# Reshaping a minibinder against a fungal cupin domain

The surface covered by this binder runs from a short helix, across several strands, to the loops beside them. It mixes small polar side chains and exposed nonpolar groups with a few charges. It belongs to a cupin type-2 domain-containing protein from Dikarya, and the sequence used here may be just one domain of that protein.

Target sequence: MSFPHQPNTEPPKDMAVFKNLAGVASLSDKFRRVLWTGRNSQLVVMTIPVGGEIGEEIHTVDQHLLFLSGSAEAIVNGKTDRVGPGDIVIVPAGAQHNFINKGETPLILSTVYAPAEHKETTVHESLEEGERLEEEGKDEPPSWAQDLHKKA

The starting design is a 77-residue minibinder that meets this surface with two helices.

Starting sequence: GKKNESEEEKREEIKFLIREIIALISQIIFIANYLRENKGKGGDEDDPEFNFAKKRFEELVEALIRLLIKLIEALAQ

In silico complex, binder last:
């Protein structure tokens, strides 16, 4: 894999650094890449093509989206806002949301899930592949990540 | 009133455009450096990552031109 950041496949114990993430992500043709998965949170980077979208979803976890490049229409529980570089959108667990790239360039963002949402090694080529893998149960977080549904 | 609200909307649009342009320029510079550092390694046709970077560079430069035109138009109003 040519992407310079390899995700951890074991519980992390040390500092992780992702230098120049926005620049490096501009070279990615992948919709989603998991970068780091800890017990309590997960860092992901996404690149959405012009005219594309993150996809309408509801998560059982909180999500913080930091936009690095491009612009998007953010839609959370029917409320809309236009977001661009430097903006953060917070999506609390249970909120229906989507983000649509209505801008001129690929939309690049980093996102933190709390706790983890995806498998620790996930790379999704497209929205459609991601949805398929999730439905097939092939995108589950690792055992060391907090699972609000299993550890009640 | 209404005139002040319209001018404020134009100012906010200009600020938003400037943020987009700054981020875009930063990415163009990063990709330009990547292309320069990787030129000639294995030939362009045989290196899908290099070819993708060239395509992305061209896409972003074209988008920069469009955003600069929008900024110029917004400043001219």
């Amino acid at each position: 894999m040519s992407f310079p950041h390899q995700p951890n496949t074991e519980p992390p114990k040390d500092m992780a650094v992702f230098k120049n993430l926005a620049g490096v992500a501009s070279l990615s043709d992948k919709f989603r890449r998991v970068l780091w998965t800890g017990r309590n949170s997960q860092l992901v980077v996404m690149t959405i093509p012009v005219g594309g979208e993150i996809g309408e979803e509801i998560h059982t976890v909180d999500q913080h989206l930091l936009f690095l490049s491009g612009s998007a229409e953010a839609i959370v529980n029917g409320k809309t806002d236009r977001v661009g570089p430097g903006d953060i959108v917070i999506v609390p667990a249970g909120a229906q949301h989507n983000f649509i790239n209505k801008g001129e360039t690929p939309l690049i963002l980093s996102t933190v899930y709390a706790p983890a949402e995806h498998k620790e090694t996930t790379v999704h080529e497209s929205l459609e592949e991601g949805e398929r893998l999730e439905e097939e149960g092939k995108d589950e977080p690792p055992s060391w990540a907090q699972d609000l549904h299993k550890k009640a | 009133g209404k005139k002040n609200e319209s001018e404020e909307e134009k100012r906010e649009e200009i600020k938003f455009l400037i943020r987009e342009i700054i981020a875009l320029i930063s990415q163009i510079i990063f990709i330009a450096n990547y292309l320069r550092e990787n030129k000639g390694k294995g030939g362009d046709e045989d290196d899908p990552e290099f070819n993708f970077a060239k395509k992305r560079f061209e896409e972003l430069v074209e988008a920069l031109i469009r955003l600069l035109i929008k900024l110029i138009e917004a400043l001219a109003q």

All structures and binding outcomes here come from computation, with nothing measured at the bench. A script chooses the substitutions, and each mutant is compared with the parent, the best design up to that point. Substitutions always refer to the binder, and they carry forward only when the mutant improves on its parent.

## 1. What happens with R19I and F30I?

Prediction: R19I with F30I brings a large loss in binding. In helix 1, Arg19 forms a salt bridge with the target's Asp87 and a hydrogen bond to its Pro85 backbone; isoleucine can only lean on the proline. Phe30 spreads over the target's Asn20, Gly23, Val24 and Leu27, while the shorter Ile30 reaches just Gly23. Either sacrifice could be costly, and the pair doesn't separate them.

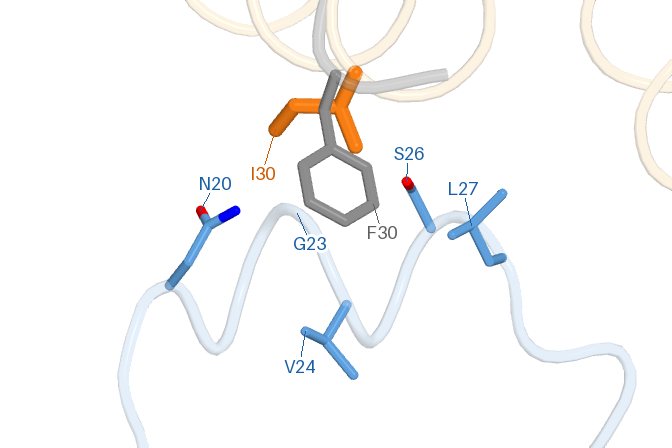
F30I near the target's Asn20, Gly23, Val24 and Leu27, with the old side chain gray, the new one orange and target residues blue. In every panel, a dashed line is a polar contact in that particular model; a bond that most other predictions lack is treated as absent in the text.

## 2. How do E59L and L67Q fare?

Prediction: These helix 2 substitutions leave binding essentially unchanged. Leu59 rests against the target's Pro106 just as glutamate does, while Gln67 only grazes the target's Glu104. A few helix 1 contacts also slip away, at no evident net cost.

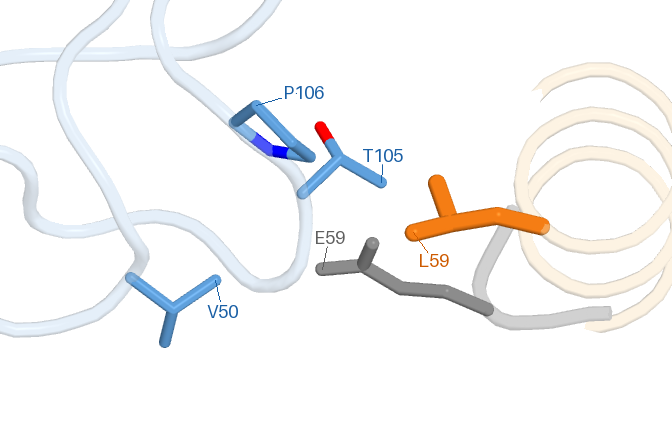
E59L beside the target's Val50, Thr105 and Pro106.

## 3. What does F30Y do?

Prediction: F30Y gives neither a gain nor a loss. Tyrosine covers the same target residues as phenylalanine: Asn20, Gly23, Val24 and Leu27. The shared aromatic ring seems to do the work, and the added hydroxyl finds no hydrogen bond on the target.

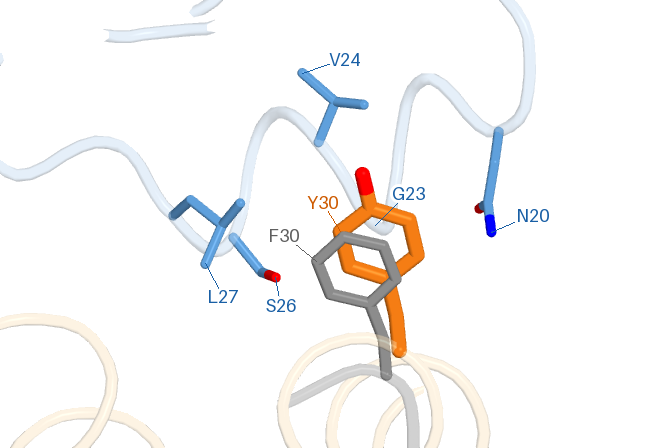
F30Y with the target's Asn20, Gly23, Val24 and Leu27.

## 4. What comes of F16Y with A23H?

Prediction: F16Y and A23H together produce a loss. In helix 1, Tyr16 adds a hydrogen bond to the target's Arg82 backbone but gives up phenylalanine's contact with the target's Ser71. Ala23 nestles against the target's Ser69 and Pro85, whereas histidine touches only Pro85. The ring may be too bulky there, though either substitution could be responsible.

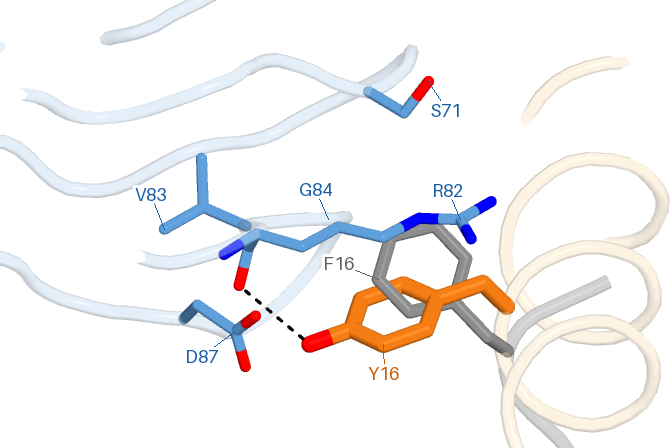
F16Y alongside the target's Ser71, Arg82, Val83 and Gly84.

## 5. Where do L24T and A63G lead?

Prediction: L24T plus A63G yields a gain, and this mutant becomes the parent. Leu24 in helix 1 lies against the target's Thr105, and Ala63 in helix 2 against its Glu104. Both smaller replacements only brush that loop. The binder's Arg66 trades its salt bridge with Glu104 for simple contact, Lys70 nestles against the same residue, and Tyr34 reaches the target's Met1.

Glycine usually destabilizes a helix, and these contacts offer no clear explanation. Less bulk may let the binder settle closer, but neither substitution can be credited alone.

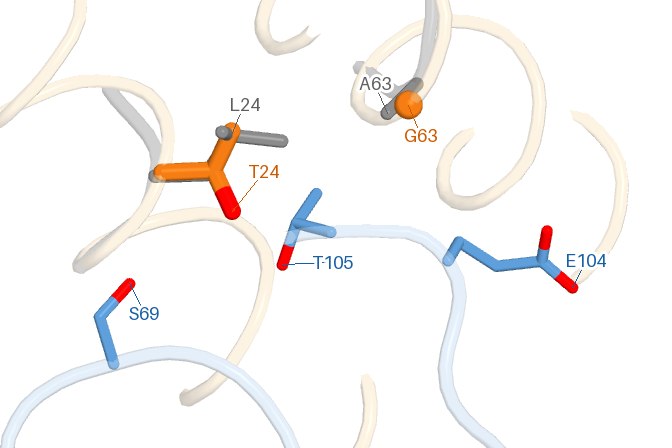
L24T and A63G facing the target's Ser69, Glu104 and Thr105.

## 6. What is the effect of L60F?

Prediction: With L60F comes a gain, making this the new parent. In the previous parent, Leu60 of helix 2 touches only the target's Thr105. Phenylalanine keeps that contact and extends to the target's Ser26, Pro106 and Ile108. The broad ring probably fills space that leucine leaves open, burying nonpolar surface between the target's helix and loop.

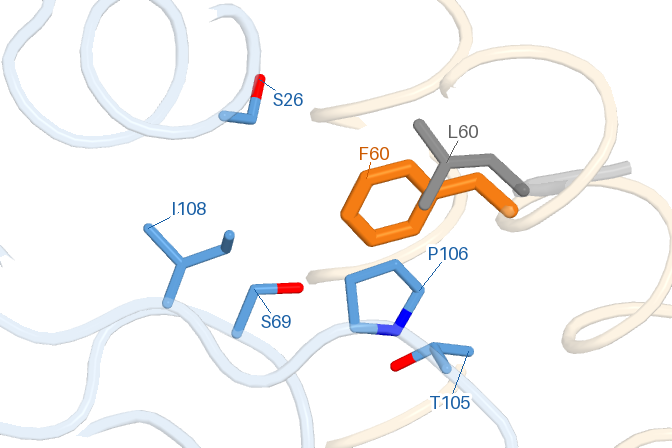
L60F among the target's Ser26, Thr105, Pro106 and Ile108.

## 7. How does binding respond to Q27A?

Prediction: Q27A makes no real difference. Gln27 in helix 1 hydrogen-bonds to the target's Ser26 and Ala22 backbone, while alanine hardly reaches Ser26. Those bonds may add little overall, perhaps because the same groups can bond to water instead.

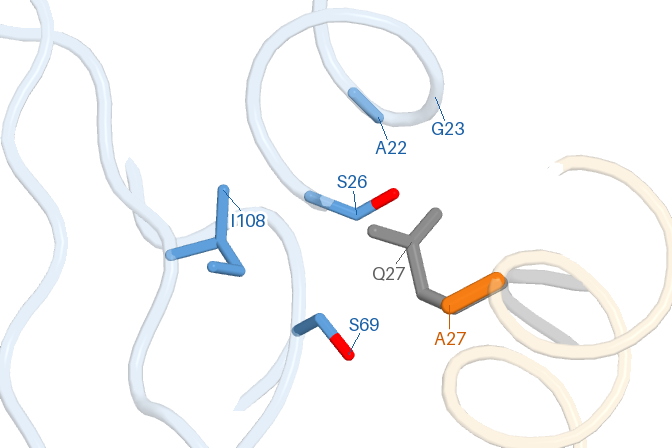
Q27A near the target's Ala22, Ser26 and Ser69.

## 8. What about F30Y with K55L?

Prediction: Binding holds level with F30Y and K55L. Tyr30 still covers the target's Gly23, Val24 and Leu27, though it misses Asn20 this time. Position 55 in helix 2 has no lasting contact with the target as either lysine or leucine, which fits the flat result.

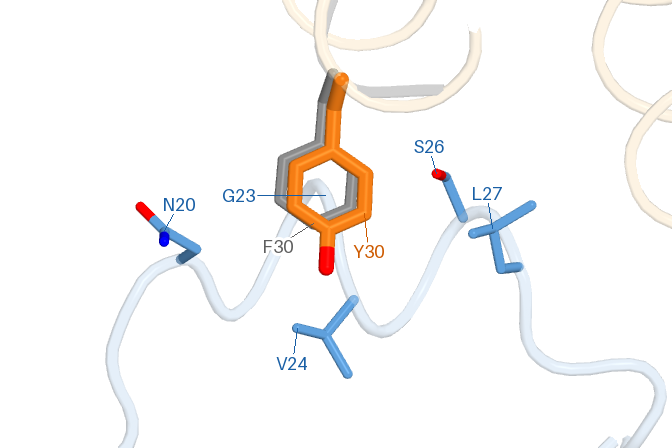
F30Y against the target's Asn20, Gly23, Val24 and Leu27.

## 9. What follows from E49Q and E59R?

Prediction: E49Q with E59R comes out even with the parent. In helix 2, Glu49 touches the target's Met1 and hydrogen-bonds to its Ser2 backbone. Glutamine stays by Met1 but bonds to the target's Leu27 backbone instead. Arg59 keeps the contact with the target's Pro106 despite the reversed charge, suggesting that the side chain's carbon stem is enough.

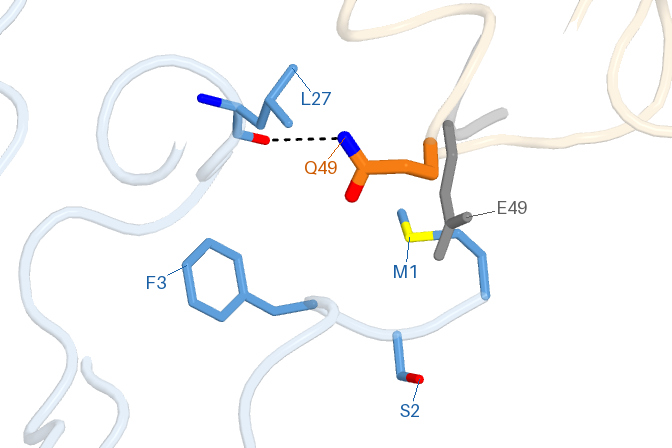
E49Q with the target's Met1, Ser2 and Leu27.

## 10. How does Y34F fare alongside E49K?

Prediction: Y34F and E49K bring no appreciable change. Phe34 in helix 1 retains tyrosine's contact with the target's Leu27. Lys49 lets go of the target's Met1 but, like glutamate, hydrogen-bonds to its Ser2 backbone. A backbone offers both donors and acceptors, so it can accommodate either charge.

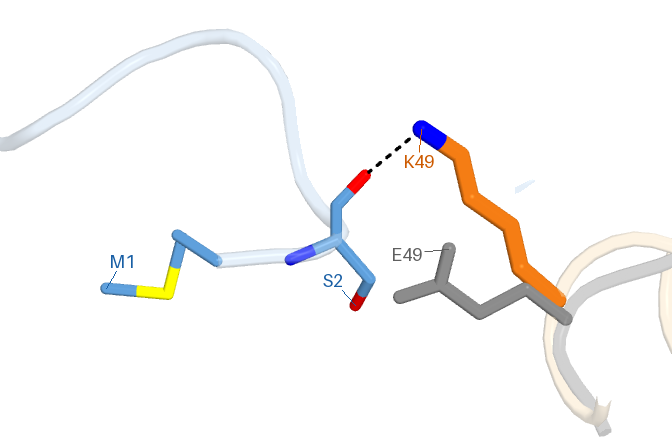
E49K beside the target's Met1 and Ser2.

## 11. What does E49K do alone?

Prediction: E49K by itself is neutral. Lysine now touches the target's Met1 and Ser2 and hydrogen-bonds to the backbone of both, where glutamate bonds only to Ser2. Chain ends are often mobile, which may limit the value of extra contacts there.

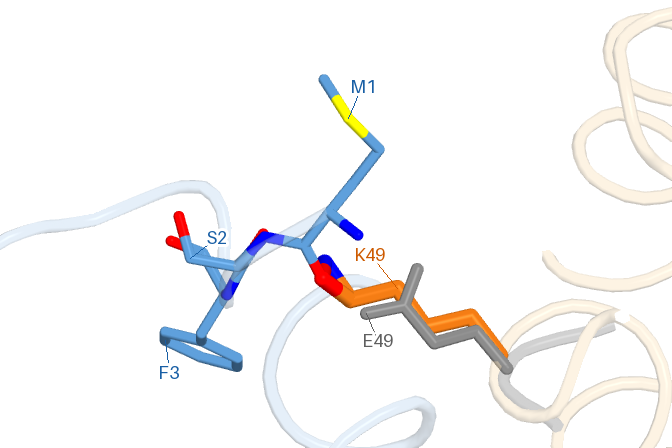
E49K next to the target's Met1, Ser2 and Phe3.

## 12. And what about E49I?

Prediction: For E49I, binding stays where it is. Isoleucine lies against the target's Met1 and Ser2 without glutamate's hydrogen bond, while the binder's Asp47 picks up a bond to the Met1 backbone. Position 49 appears to accept acidic, basic, polar and nonpolar side chains alike.

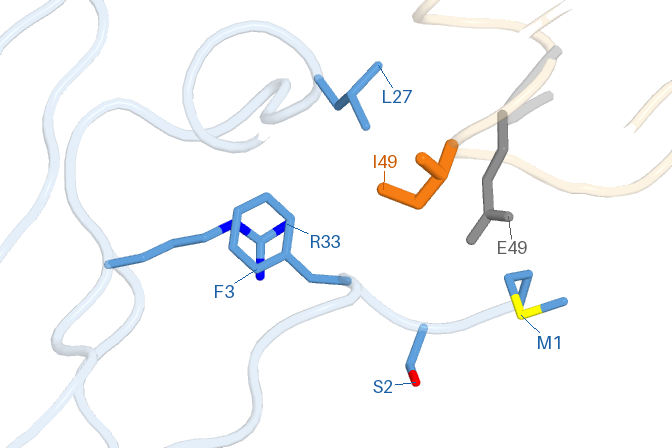
E49I near the target's Met1, Ser2 and Phe3.

## 13. What happens with E59I?

Prediction: E59I leaves the design on a par with its parent. Isoleucine meets the target's Pro106 as glutamate, leucine and arginine do, while the binder's Arg56 loses touch with that proline. Extra hydrophobicity at position 59 appears to buy nothing.

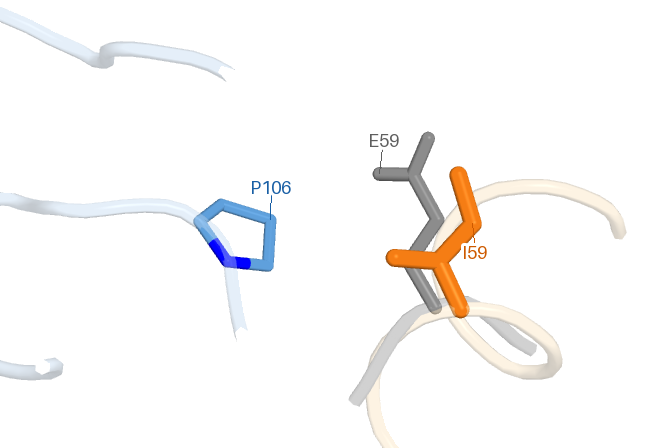
E59I beside the target's Pro106.

## 14. What does Y34F do alone?

Prediction: Y34F has no notable effect. Both rings rest on the target's Leu27, and no other contact shifts. The tyrosine hydroxyl looks dispensable, as one would expect beside a nonpolar partner.

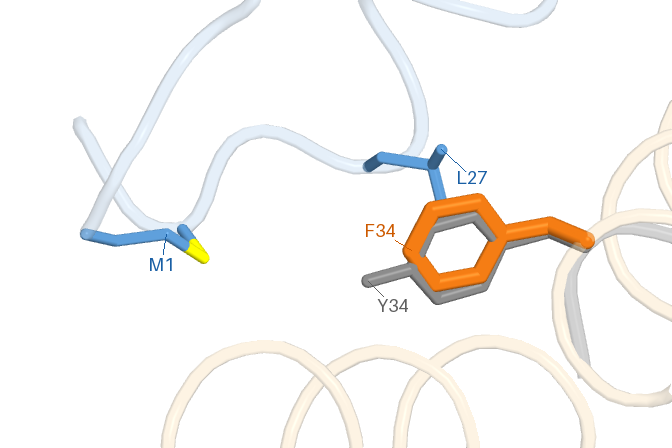
Y34F with the target's Met1 and Leu27.

## 15. How do A23L and F52L fare?

Prediction: A23L with F52L results in a loss. Like histidine earlier, Leu23 keeps the target's Pro85 but loses its Ser69. In helix 2, Phe52 spans the target's Leu27, Ser28 and Asp29, whereas leucine reaches only Asp29. The binder's Phe60 also parts from the target's Ile108. Crowding at position 23, reduced coverage at 52, or both could account for the result.

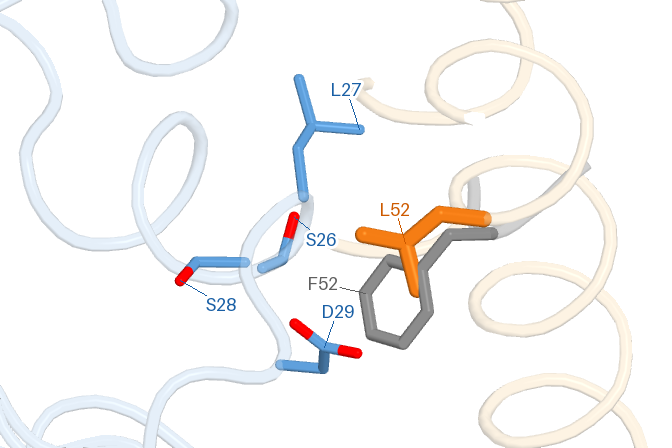
F52L facing the target's Leu27, Ser28 and Asp29.

## 16. What is the effect of Q27N?

Prediction: Q27N matches the parent. The shorter amide gives up glutamine's hydrogen bonds to the target's Ala22 and Ser26 and forms one with its Ser69. As with alanine, the outcome suggests that no particular bond from this position is essential.

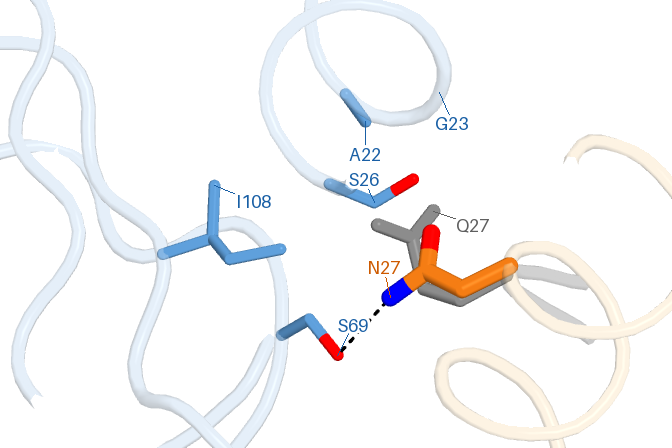
Q27N among the target's Ala22, Ser26 and Ser69.

## 17. Where does I31M lead?

Prediction: No meaningful shift follows I31M. In helix 1, methionine takes over isoleucine's contact with the target's Leu27, so a branched and a flexible nonpolar chain seem equally suitable. The binder's Arg56 loses its hydrogen bond to the target's Ser28 backbone without evident cost.

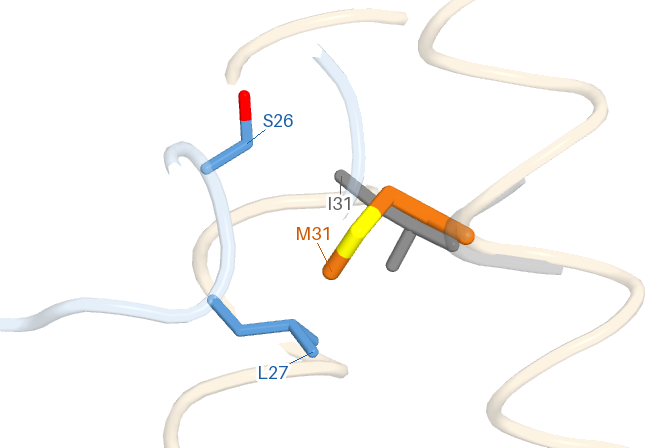
I31M beside the target's Ser26 and Leu27.

## 18. How does binding respond to E13R?

Prediction: E13R leaves binding about as it is. Glu13 in helix 1 forms a salt bridge with the target's Arg82, while arginine makes no persistent contact. The bridge sits at the edge of the interface, where water probably weakens it and a like-charged side chain can swing away.

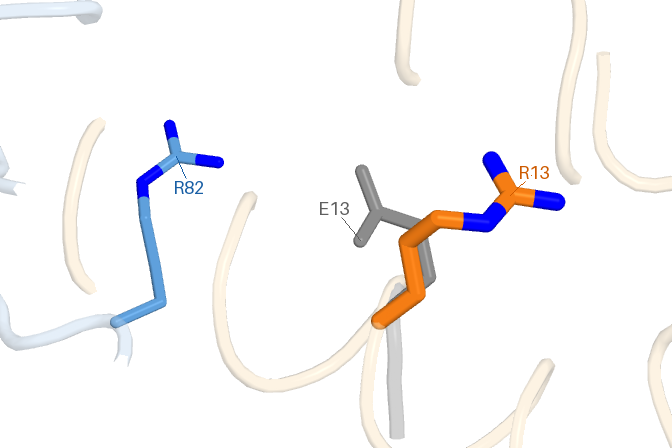
E13R near the target's Arg82.

## 19. What comes of E13Q with Y34A?

Prediction: The E13Q and Y34A pair registers neither gain nor loss. Gln13 drops the salt bridge to the target's Arg82, and Ala34 only skims its Met1 and Leu27. The binder's Asn38 and Ala53 come into contact with Met1, which may offset the missing ring.

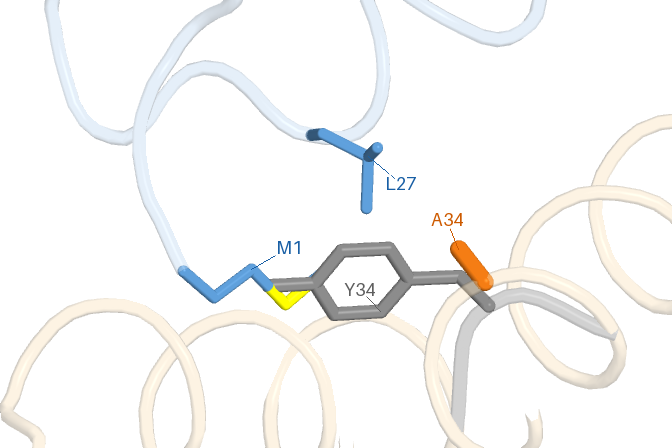
Y34A with the target's Met1 and Leu27.

## What this target wants from a binder

The best design overall is mutant 6, which carries L24T, A63G and L60F. It shows a large predicted gain over the starting design, and its interface is modelled with confidence.

Final sequence: GKKNESEEEKREEIKFLIREIIATISQIIFIANYLRENKGKGGDEDDPEFNFAKKRFEEFVEGLIRLLIKLIEALAQ

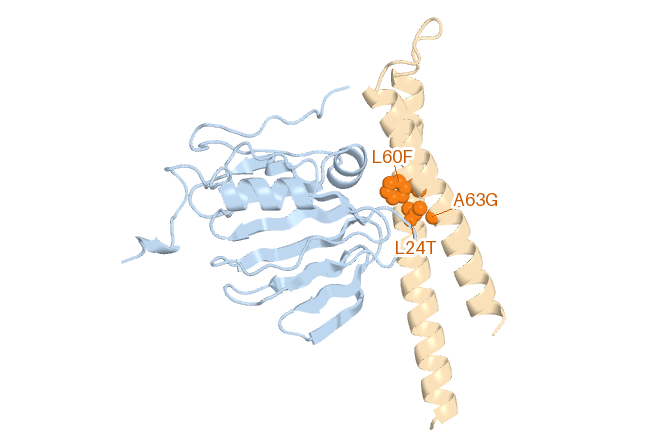
The final complex, with the target pale blue, the binder pale orange and the side chains that differ from the start as orange spheres.

The predictions favor broad aromatic coverage of this surface. The clearest case is the binder's Phe60, which spans the target's Ser26, Thr105, Pro106 and Ile108. They also favor the small Thr24 and Gly63, as a pair, opposite the target's Glu104–Thr105 loop.

Other preferences rest partly on paired substitutions and are less certain. These are phenylalanine or tyrosine at binder position 30 over the target's helix, Phe52 along the target's Leu27 to Asp29, and Phe16 across its Arg82 to Gly84. The predictions also support keeping Arg19 paired with the target's Asp87, and a small Ala23 against its Ser69 and Pro85.

The changes to avoid are those found in predicted losses: swapping the ring at 30 or 52 for an aliphatic chain, replacing Arg19 with isoleucine, enlarging Ala23, and possibly adding a hydroxyl to Phe16. Binder positions 13, 27, 31, 34, 49, 55, 59 and 67 tolerate the replacements tried, with no predicted gain from adding hydrophobicity or rearranging hydrogen bonds there.